# Tuning an antibody against a Rhodobacterales toxin

The target is a toxin from Rhodobacterales, or possibly one domain of it. Its binding site is mostly helical, mixing charged and aromatic side chains. All structures and binding effects described here are computed, and none is measured.

Target sequence: MANSYDLSKKAKDDLRGIWDYSEDRWGEQQADVYYRDIFKTIERLVSGELKGRKADVRAGYLKYPVGRHFLYFTKVEGRINIVRVLHQRMEVTRHL

Starting antibody Fv: VH: EVQLVESGGVLVKPGGSLKLSCAASGFTVKDYLMSWVRQTPEKRLEWVATIEQHLTDTYYTDDVKGRFTVSRDNARNNLFLQMSHLRSEDTGIYYCSRGGPRRGMKFWGRGTTLTVSS VL: DIQMTQSPTSLSVSVGETVTITCRISENINNNLAWYQQKEGKSPQLLVYAASNLADGVPSRFSGSGSGTQYSLKINSLQSEDFGNYYCQHYSYNSITFGGGTKVEIK

Backbone model:
Amino acid sequence: MANSYDLSKKAKDDLRGIWDYSEDRWGEQQADVYYRDIFKTIERLVSGELKGRKADVRAGYLKYPVGRHFLYFTKVEGRINIVRVLHQRMEVTRHL
Amino acid sequence: EVQLVESGGVLVKPGGSLKLSCAASGFTVKDYLMSWVRQTPEKRLEWVATIEQHLTDTYYTDDVKGRFTVSRDNARNNLFLQMSHLRSEDTGIYYCSRGGPRRGMKFWGRGTTLTVSS
Amino acid sequence: DIQMTQSPTSLSVSVGETVTITCRISENINNNLAWYQQKEGKSPQLLVYAASNLADGVPSRFSGSGSGTQYSLKINSLQSEDFGNYYCQHYSYNSITFGGGTKVEIK
């Protein structure tokens, strides 16, 4: 049975920003490749092929790297909830 | 080569229902922002509906909320517009389009004509 | 809702003339504006995106300009194949609005 995932409102906004930035900087083709890689990574987390690590920013959160970003998520009863998709430098800045 | 081919436009009586289809080739419909745009007999272009790339979020112009539903079939690579409670002002040529959020609608189909008339 | 006012509604012009079409928008759209050409019996074709970027294959006699709430499409030295309808469009992931159109026809 296939597992599923949800995206928070903030995670959707993060993804829209990533597309906008990528398309403006590298063009549609490269933005498409990057965007697809993010969603493929989410599916691999859903299937259990990939496993997140504990995120120090909050108890109960997991993270997994994709490109220059981290997926931040929770897992409840086999369902993955993507909470944020943040650039790796933003995480570092928050901890400094 | 990117191609979009709309179909299903016919003459329908007011209050009727109809499903339009858009067959896509040369790309995966799920990967792009996909929209329906209609052109009235007066040649005005009106956005109808959009389904967001990779997401299930859909957006509609106010005129059609509650009456129209945009969807896609990833297995067949099709976009659909399910229409109900059709009105004479829904008459027009319905185009399927692909566009990125910041680059406009680069690809358009040929359109399919819907006429809503007694 | 974003309101768009496109002017003029129509133009009667000769080959070789320079044409300017204006689109005013009710709020700042951060250059998320496109221009389309539609010839009789054809679907719309993208001319300009992001206010000023020419789409692939569009002749250099076309140019887009503007920012904020006012944008323009300019056709330098109009050619016979340029007659048709022109539309401005604001676009985003969740809201799309077209201008009312401008018919450019032979004088």
């Amino acid at each position: 049975m296939a597992n599923s995932y949800d995206l928070s409102k903030k995670a959707k906004d993060d993804l829209r920003g990533i597309w906008d930035y990528s398309e403006d900087r590298w063009g549609e083709q490269q933005a498409d490749v990057y965007y697809r890689d993010i969603f493929k990574t989410i599916e691999r987390l859903v299937s259990g092929e990939l496993k997140g690590r504990k995120a120090d920013v909050r108890a109960g959160y997991l993270k997994y790297p994709v490109g220059r970003h981290f997926l931040y998520f929770t897992k409840v009863e086999g369902r993955i909830n993507i909470v944020r998709v943040l650039h790796q430098r933003m995480e570092v800045t928050r901890h400094l | 080569e990117v191609q979009l081919v709309e179909s299903g436009g016919v003459l329908v009586k007011p209050g009727g229902s109809l499903k339009l289809s858009c067959a896509a080739s040369g790309f995966t419909v799920k990967d792009y922002l996909m929209s329906w745009v209609r052109q009235t007999p007066e040649k005005r272009l009106e956005w109808v509906a959009t389904i967001e790339q990779h997401l299930t979020d859909t957006y509609y112009t106010d005129d059609v909320k509650g009456r129209f539903t945009v969807s896609r079939d990833n297995a067949r690579n099709n976009l659909f517009l399910q229409m109900s409670h059709l009105r004479s002002e829904d008459t027009g040529i319905y185009y399927c389009s692909r566009g990125g959020p910041r680059r406009g609608m680069k690809f358009w189909g040929r359109g399919t004509t819907l006429t809503v008339s007694s | 809702d974003i309101q768009m006012t496109q002017s003029p509604t129509s133009l009667s012009v000769s080959v070789g003339e320079t044409v300017t079409i204006t689109c005013r928008i009710s709020e700042n759209i951060n250059n998320n504006l496109a221009w389309y050409q539609q010839k009789e019996g054809k679907s719309p074709q993208l001319l300009v995106y992001a206010a000023s970027n020419l789409a692939d294959g569009v002749p250099s006699r076309f140019s887009g300009s503007g920012s904020g709430t006012q944008y323009s499409l300019k056709i330098n030295s109009l050619q016979s194949e340029d007659f048709g309808n022109y539309y401005c469009q604001h676009y985003s992931y969740n809201s799309i609005t077209f201008g009312g159109g401008t018919k450019v026809e032979i004088k």

H: and L: mark the antibody's heavy and light chains, each numbered sequentially; unprefixed residues belong to the target. Each variant is compared with the template, the best design so far.

## 1. What does H:D31Y do in CDR-H1?

It is predicted to strengthen binding and becomes the template. Tyrosine still packs against R36 but gives up aspartate's salt bridge, and H:R103 loses its bridge to E23. An aromatic ring may suit arginine's flat, charged end, though the contacts alone do not explain the gain.

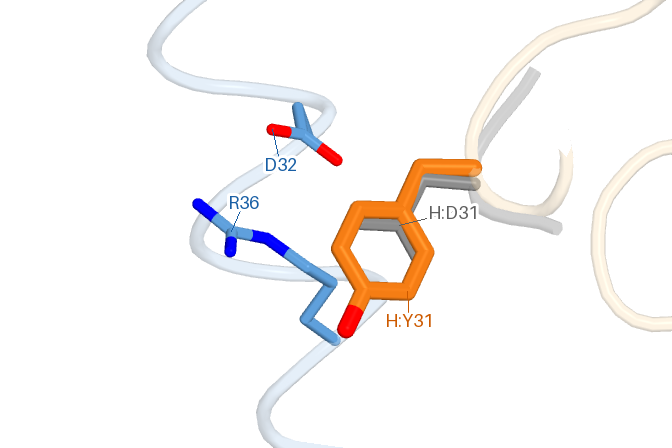
H:D31Y near D32 and R36, with the old side chain gray, the new one orange and target residues blue. Only one of the repeated predictions is pictured each time, with dashes for its possible hydrogen bonds; only those that persist from model to model count as bonds in the text.

## 2. How does the neighboring H:Y32N fare?

This mutation is expected to hurt. Tyrosine lies against E28 and D32 and hydrogen-bonds to D32, whereas asparagine makes no lasting contact. H:R98 also loses its salt bridge to E28, so this acidic patch is probably left short of partners.

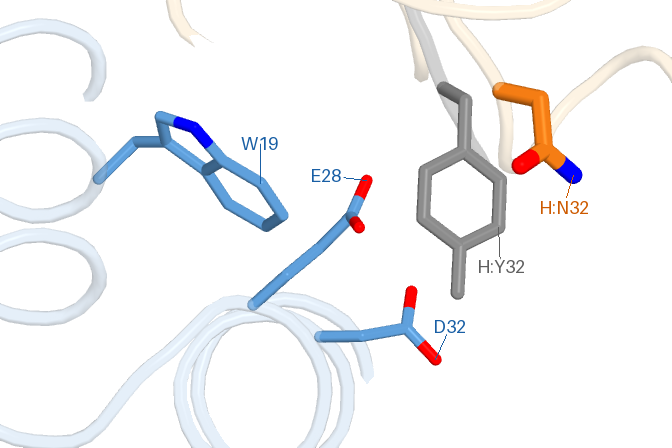
H:Y32N with W19, E28 and D32.

## 3. What follows from H:H54M in CDR-H2?

Binding is predicted to weaken greatly. Histidine nestles against Y35, R36 and F39, while methionine keeps only F39. A flexible chain seems a poor substitute for a flat ring here.

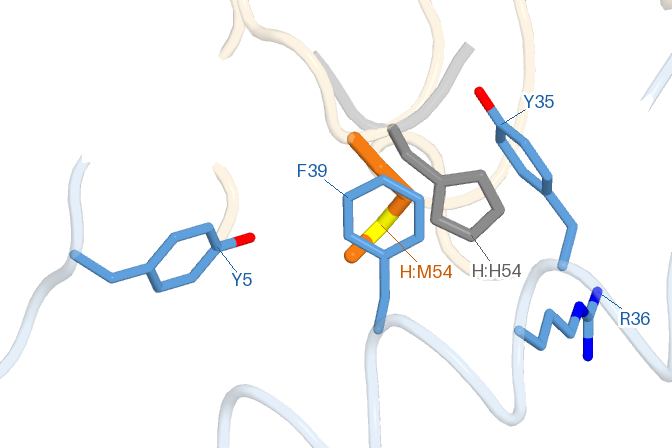
H:H54M with Y5, Y35, R36 and F39.

## 4. What if H:Y31D accompanies H:H54P?

The pair is computed to be unfavorable. The antibody shifts, and neither position packs on R36 any longer, though H:D31 makes a backbone hydrogen bond to it. Proline retains Y35 and F39. Since H:Y31D undoes an earlier gain, proline's own effect is unclear.

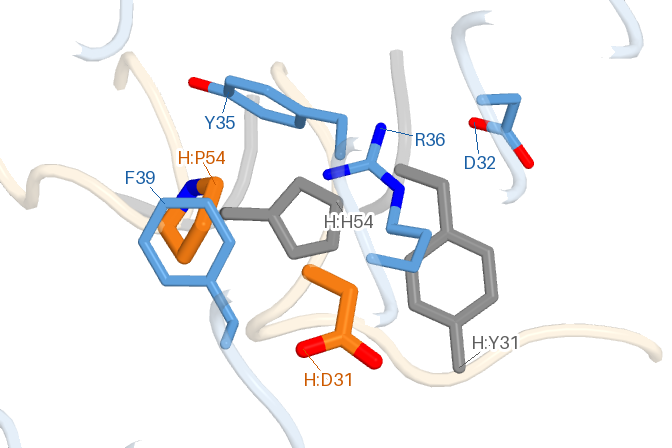
H:Y31D and H:H54P with D32, Y35, R36 and F39.

## 5. How does CDR-H3 respond to H:R98G?

The mutation is predicted to destabilize the complex. Glycine cannot keep arginine's salt bridge to E28, and the pose moves, with H:Y31 leaving R36 for W19, E28 and D32. The arginine may help hold this template in position.

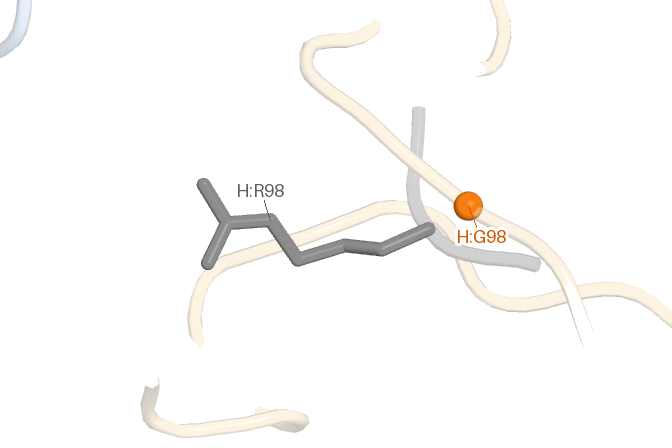
H:R98G, with the old binder laid onto the new pose.

## 6. What about H:Y59Q with H:R98Y?

Together they are expected to hurt badly. The hydrogen bond from CDR-H2's H:Y59 to R16 disappears, as does the H:R98 salt bridge to E28. Neither replacement finds a stable partner, and either loss could contribute.

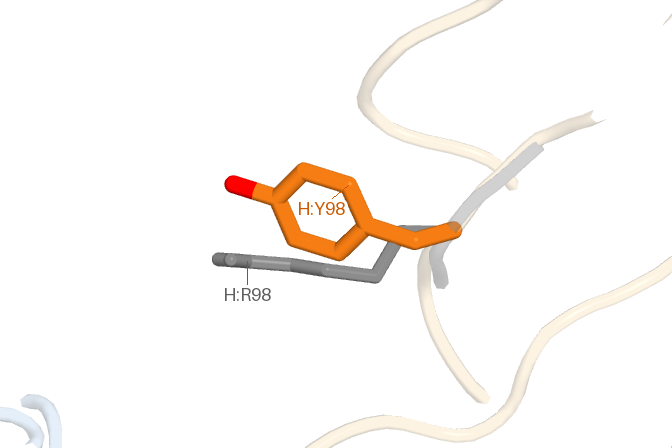
H:R98Y, with the old binder laid onto the new pose.

## 7. Where does H:Q53M lead?

It is predicted to weaken binding. Methionine rests on W19 and Y35 just as glutamine does in CDR-H2, so local packing offers no explanation. The cost may be indirect, since H:Y32 lets go of E28 and D32.

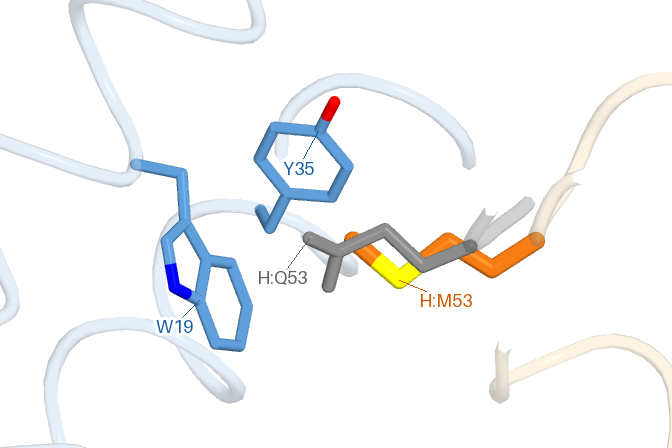
H:Q53M with W19 and Y35.

## 8. What does H:G100R do in CDR-H3?

This variant is computed to be favorable and becomes the template, retaining H:Y31. Where glycine makes no lasting contact, arginine packs on W19, forms a salt bridge with D20 and hydrogen-bonds to the R16 backbone. Its long, positive side chain plausibly suits an aromatic surface bordered by acids.

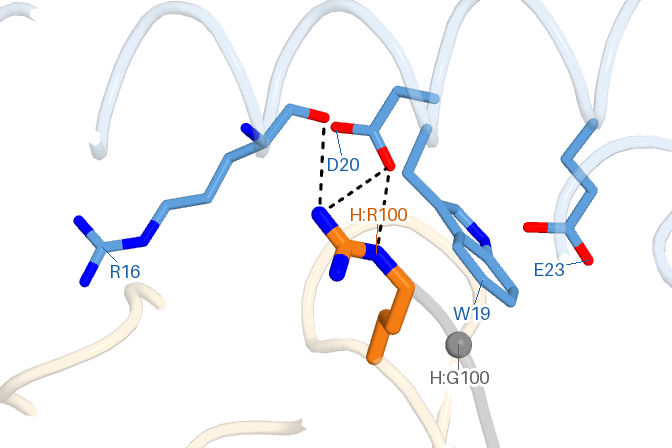
H:G100R with R16, W19, D20 and E23.

## 9. How does this template take H:Y32D?

Predicted binding is about unchanged, and the template stays. Aspartate loses tyrosine's contacts with W19, E28 and D32, but the pose shifts and H:R100 moves from D20 to E28 and D32. That compensation, unavailable when H:Y32N was tried, may explain the tolerance.

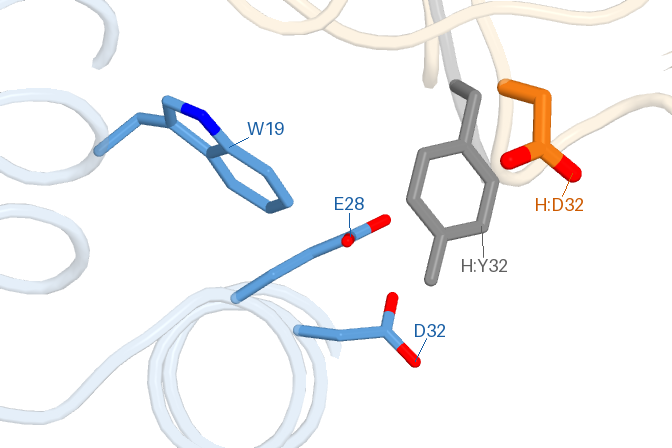
H:Y32D with W19, E28 and D32.

## 10. What happens with H:H54N?

The complex is predicted to be strongly destabilized. Asparagine, like methionine, keeps F39 but loses Y35 and R36, and neighboring H:Q53 and H:L55 lose packing too. Polarity alone apparently cannot replace histidine's shape.

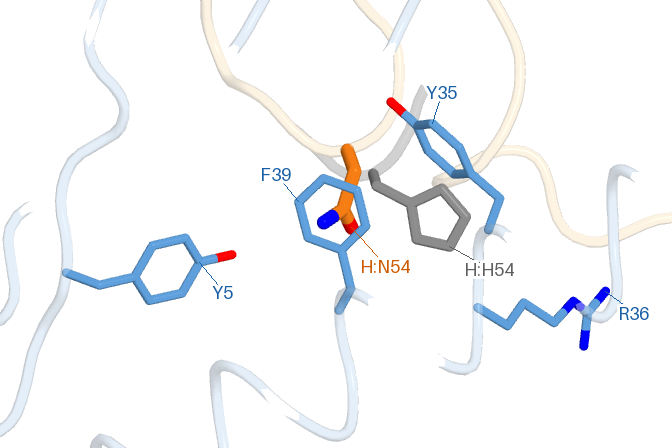
H:H54N with Y5, Y35, R36 and F39.

## 11. What is the effect of H:R103S?

It is computed to be roughly neutral and is not kept. Arginine's salt bridges to E23 and D24 give way to a serine hydrogen bond with E23. Positive charge at this CDR-H3 position appears dispensable.

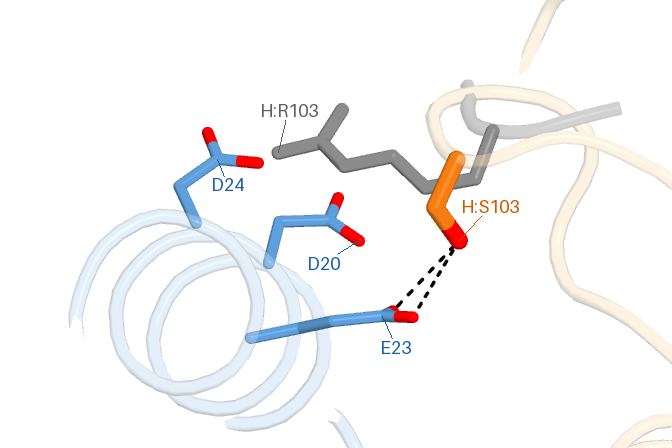
H:R103S with D20, E23 and D24.

## 12. And H:R102K together with H:R103G?

The pair is expected to help, and both mutations join the template. Lysine trades arginine's salt bridge with D20 for one with D24 and lies along D20, E23 and D24, while glycine only grazes E23. Elsewhere, H:R100 takes over E28 from H:R98, and H:D57 gains a bridge to R16. Charges may now be better matched, but neither mutation can be credited alone.

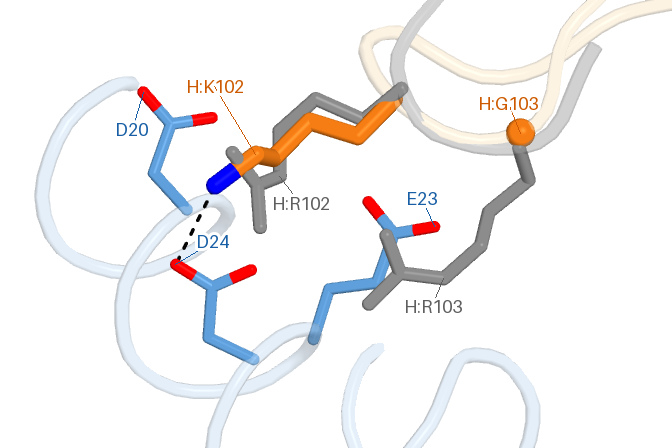
H:R102K and H:R103G with D20, E23 and D24, the old binder laid onto the new pose.

## 13. How do H:E52D and H:Y59F fare in CDR-H2?

They are predicted to weaken binding sharply. The shorter acid still pairs with R16, but phenylalanine lacks the hydroxyl that hydrogen-bonds to it. The pose shifts, pulling H:Q53 off W19 and Y35, and H:H54 off R36. Precise geometry around R16 may matter, though the mutations' effects cannot be separated.

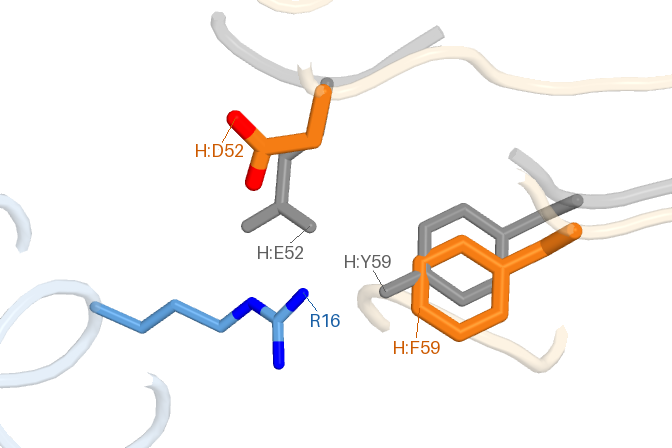
H:E52D and H:Y59F with R16.

## 14. What comes of H:L55S with H:D57K?

This CDR-H2 pair is computed to be highly unfavorable, and the antibody can no longer be placed reliably. In the template, leucine packs on F39 and aspartate forms salt bridges with K12 and R16. Serine offers little hydrophobic surface, and lysine would probably repel those basic residues.

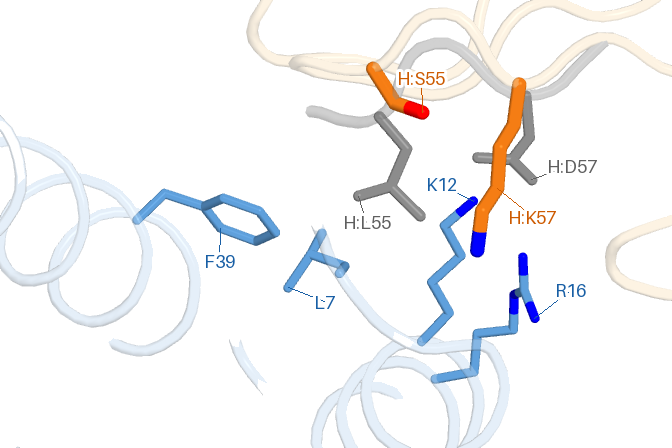
H:L55S and H:D57K with L7, K12, R16 and F39, the variant laid onto the earlier design's pose.

## 15. What if H:Y32E joins H:R100S?

A large drop in binding is predicted. Serine keeps W19 and hydrogen-bonds to E28, but arginine's salt bridges to E28 and D32 vanish. Glutamate, replacing a tyrosine that only brushes the target, brings negative charge close to D32. Both changes plausibly worsen the match to this acidic patch.

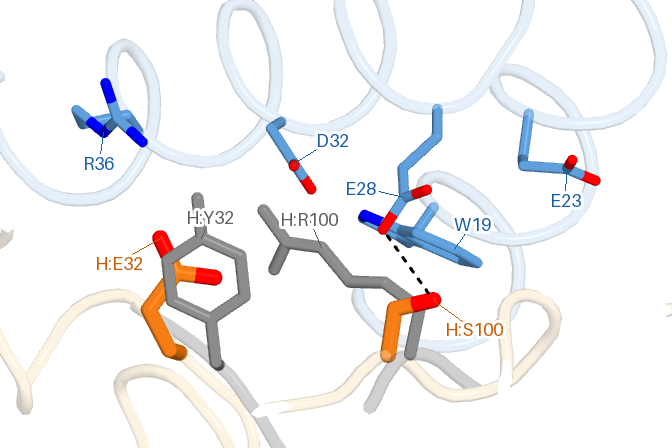
H:Y32E and H:R100S with W19, E23, E28, D32 and R36.

## 16. How about H:D57K with H:P101V?

The combination is expected to hurt severely and yields no dependable pose. It again reverses the charge facing K12 and R16, and removes the CDR-H3 proline resting on W19. Charge reversal is a likely culprit, but H:D57K is never tested alone.

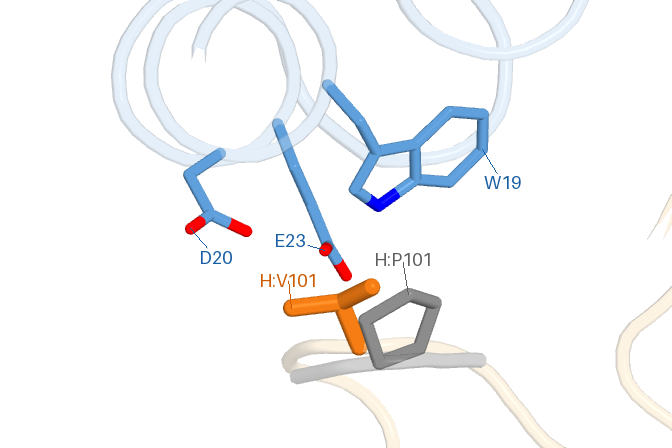
H:P101V with W19, D20 and E23, the variant laid onto the earlier design's pose.

## 17. What does H:E52Y do?

It is predicted to destabilize the complex markedly, leaving the binding arrangement uncertain. Tyrosine is bulkier than glutamate and cannot reproduce its salt bridge to R16. This single mutation suggests that the position needs an acid that fits.

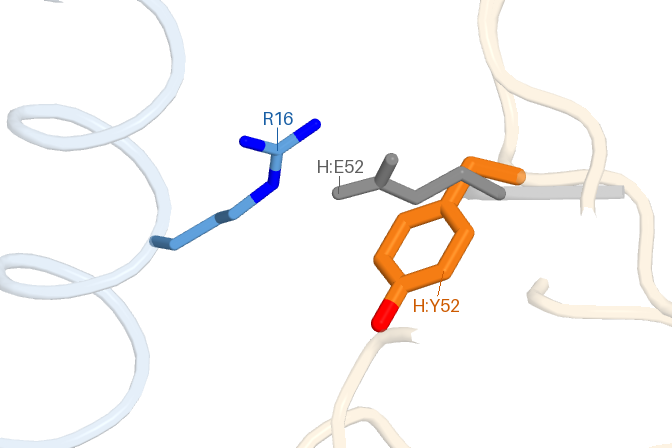
H:E52Y with R16, the variant laid onto the earlier design's pose.

## 18. What results from H:D57Y with H:Y59F?

The variant is computed to be very unfavorable, with no trustworthy placement on the target. It removes the acid that pairs with K12 and R16 and the hydroxyl that bonds to R16. The basic patch probably needs such polar partners, though each mutation's share is unknown.

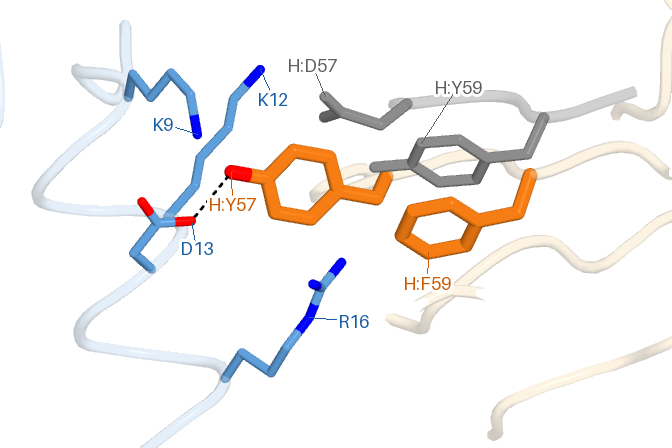
H:D57Y and H:Y59F with K9, K12, D13 and R16.

## The resulting design and what this target favors

The best design is variant 12, carrying H:D31Y, H:G100R, H:R102K and H:R103G. It is predicted to bind far better than the starting antibody, with a confidently modelled interface.

Its sequence: VH: EVQLVESGGVLVKPGGSLKLSCAASGFTVKYYLMSWVRQTPEKRLEWVATIEQHLTDTYYTDDVKGRFTVSRDNARNNLFLQMSHLRSEDTGIYYCSRGRPKGGMKFWGRGTTLTVSS VL: DIQMTQSPTSLSVSVGETVTITCRISENINNNLAWYQQKEGKSPQLLVYAASNLADGVPSRFSGSGSGTQYSLKINSLQSEDFGNYYCQHYSYNSITFGGGTKVEIK

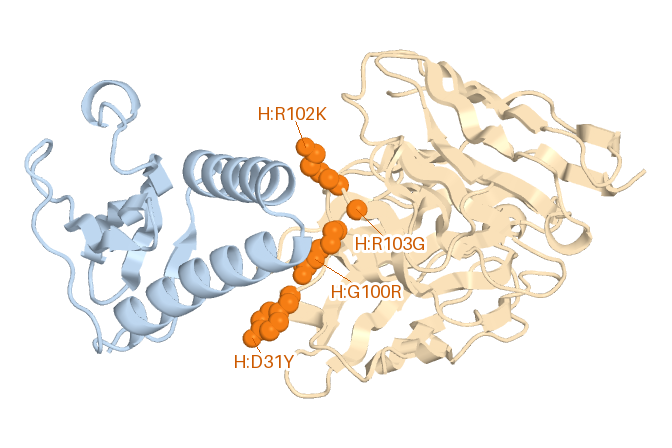
The final complex, with the target pale blue, the binder pale orange and side chains that differ from the start as orange spheres.

The predictions favor opposite charges for the site's two charged regions. Basic K12 and R16 suit the acids H:E52 and H:D57, supported by the H:Y59 hydroxyl and by L:Y93 packing on R16. The acidic region suits long, positive side chains: H:R100 for E28 and D32, and H:K102 along D20, E23 and D24. H:103 can be small, and H:32 seems more tolerant once H:R100 is present.

Around the aromatic residues, the predictions favor close packing: the H:H54 ring against Y35, R36 and F39, H:Y31 on R36, and H:Q53 on W19 and Y35. H:L55 on F39 and H:P101 on W19 complete this surface, although neither is changed in isolation.

The predictions argue against replacing H:H54 or H:Q53, removing acids or the hydroxyl around R16, bringing positive charge toward K12 and R16, or leaving E28 and D32 without a positive partner.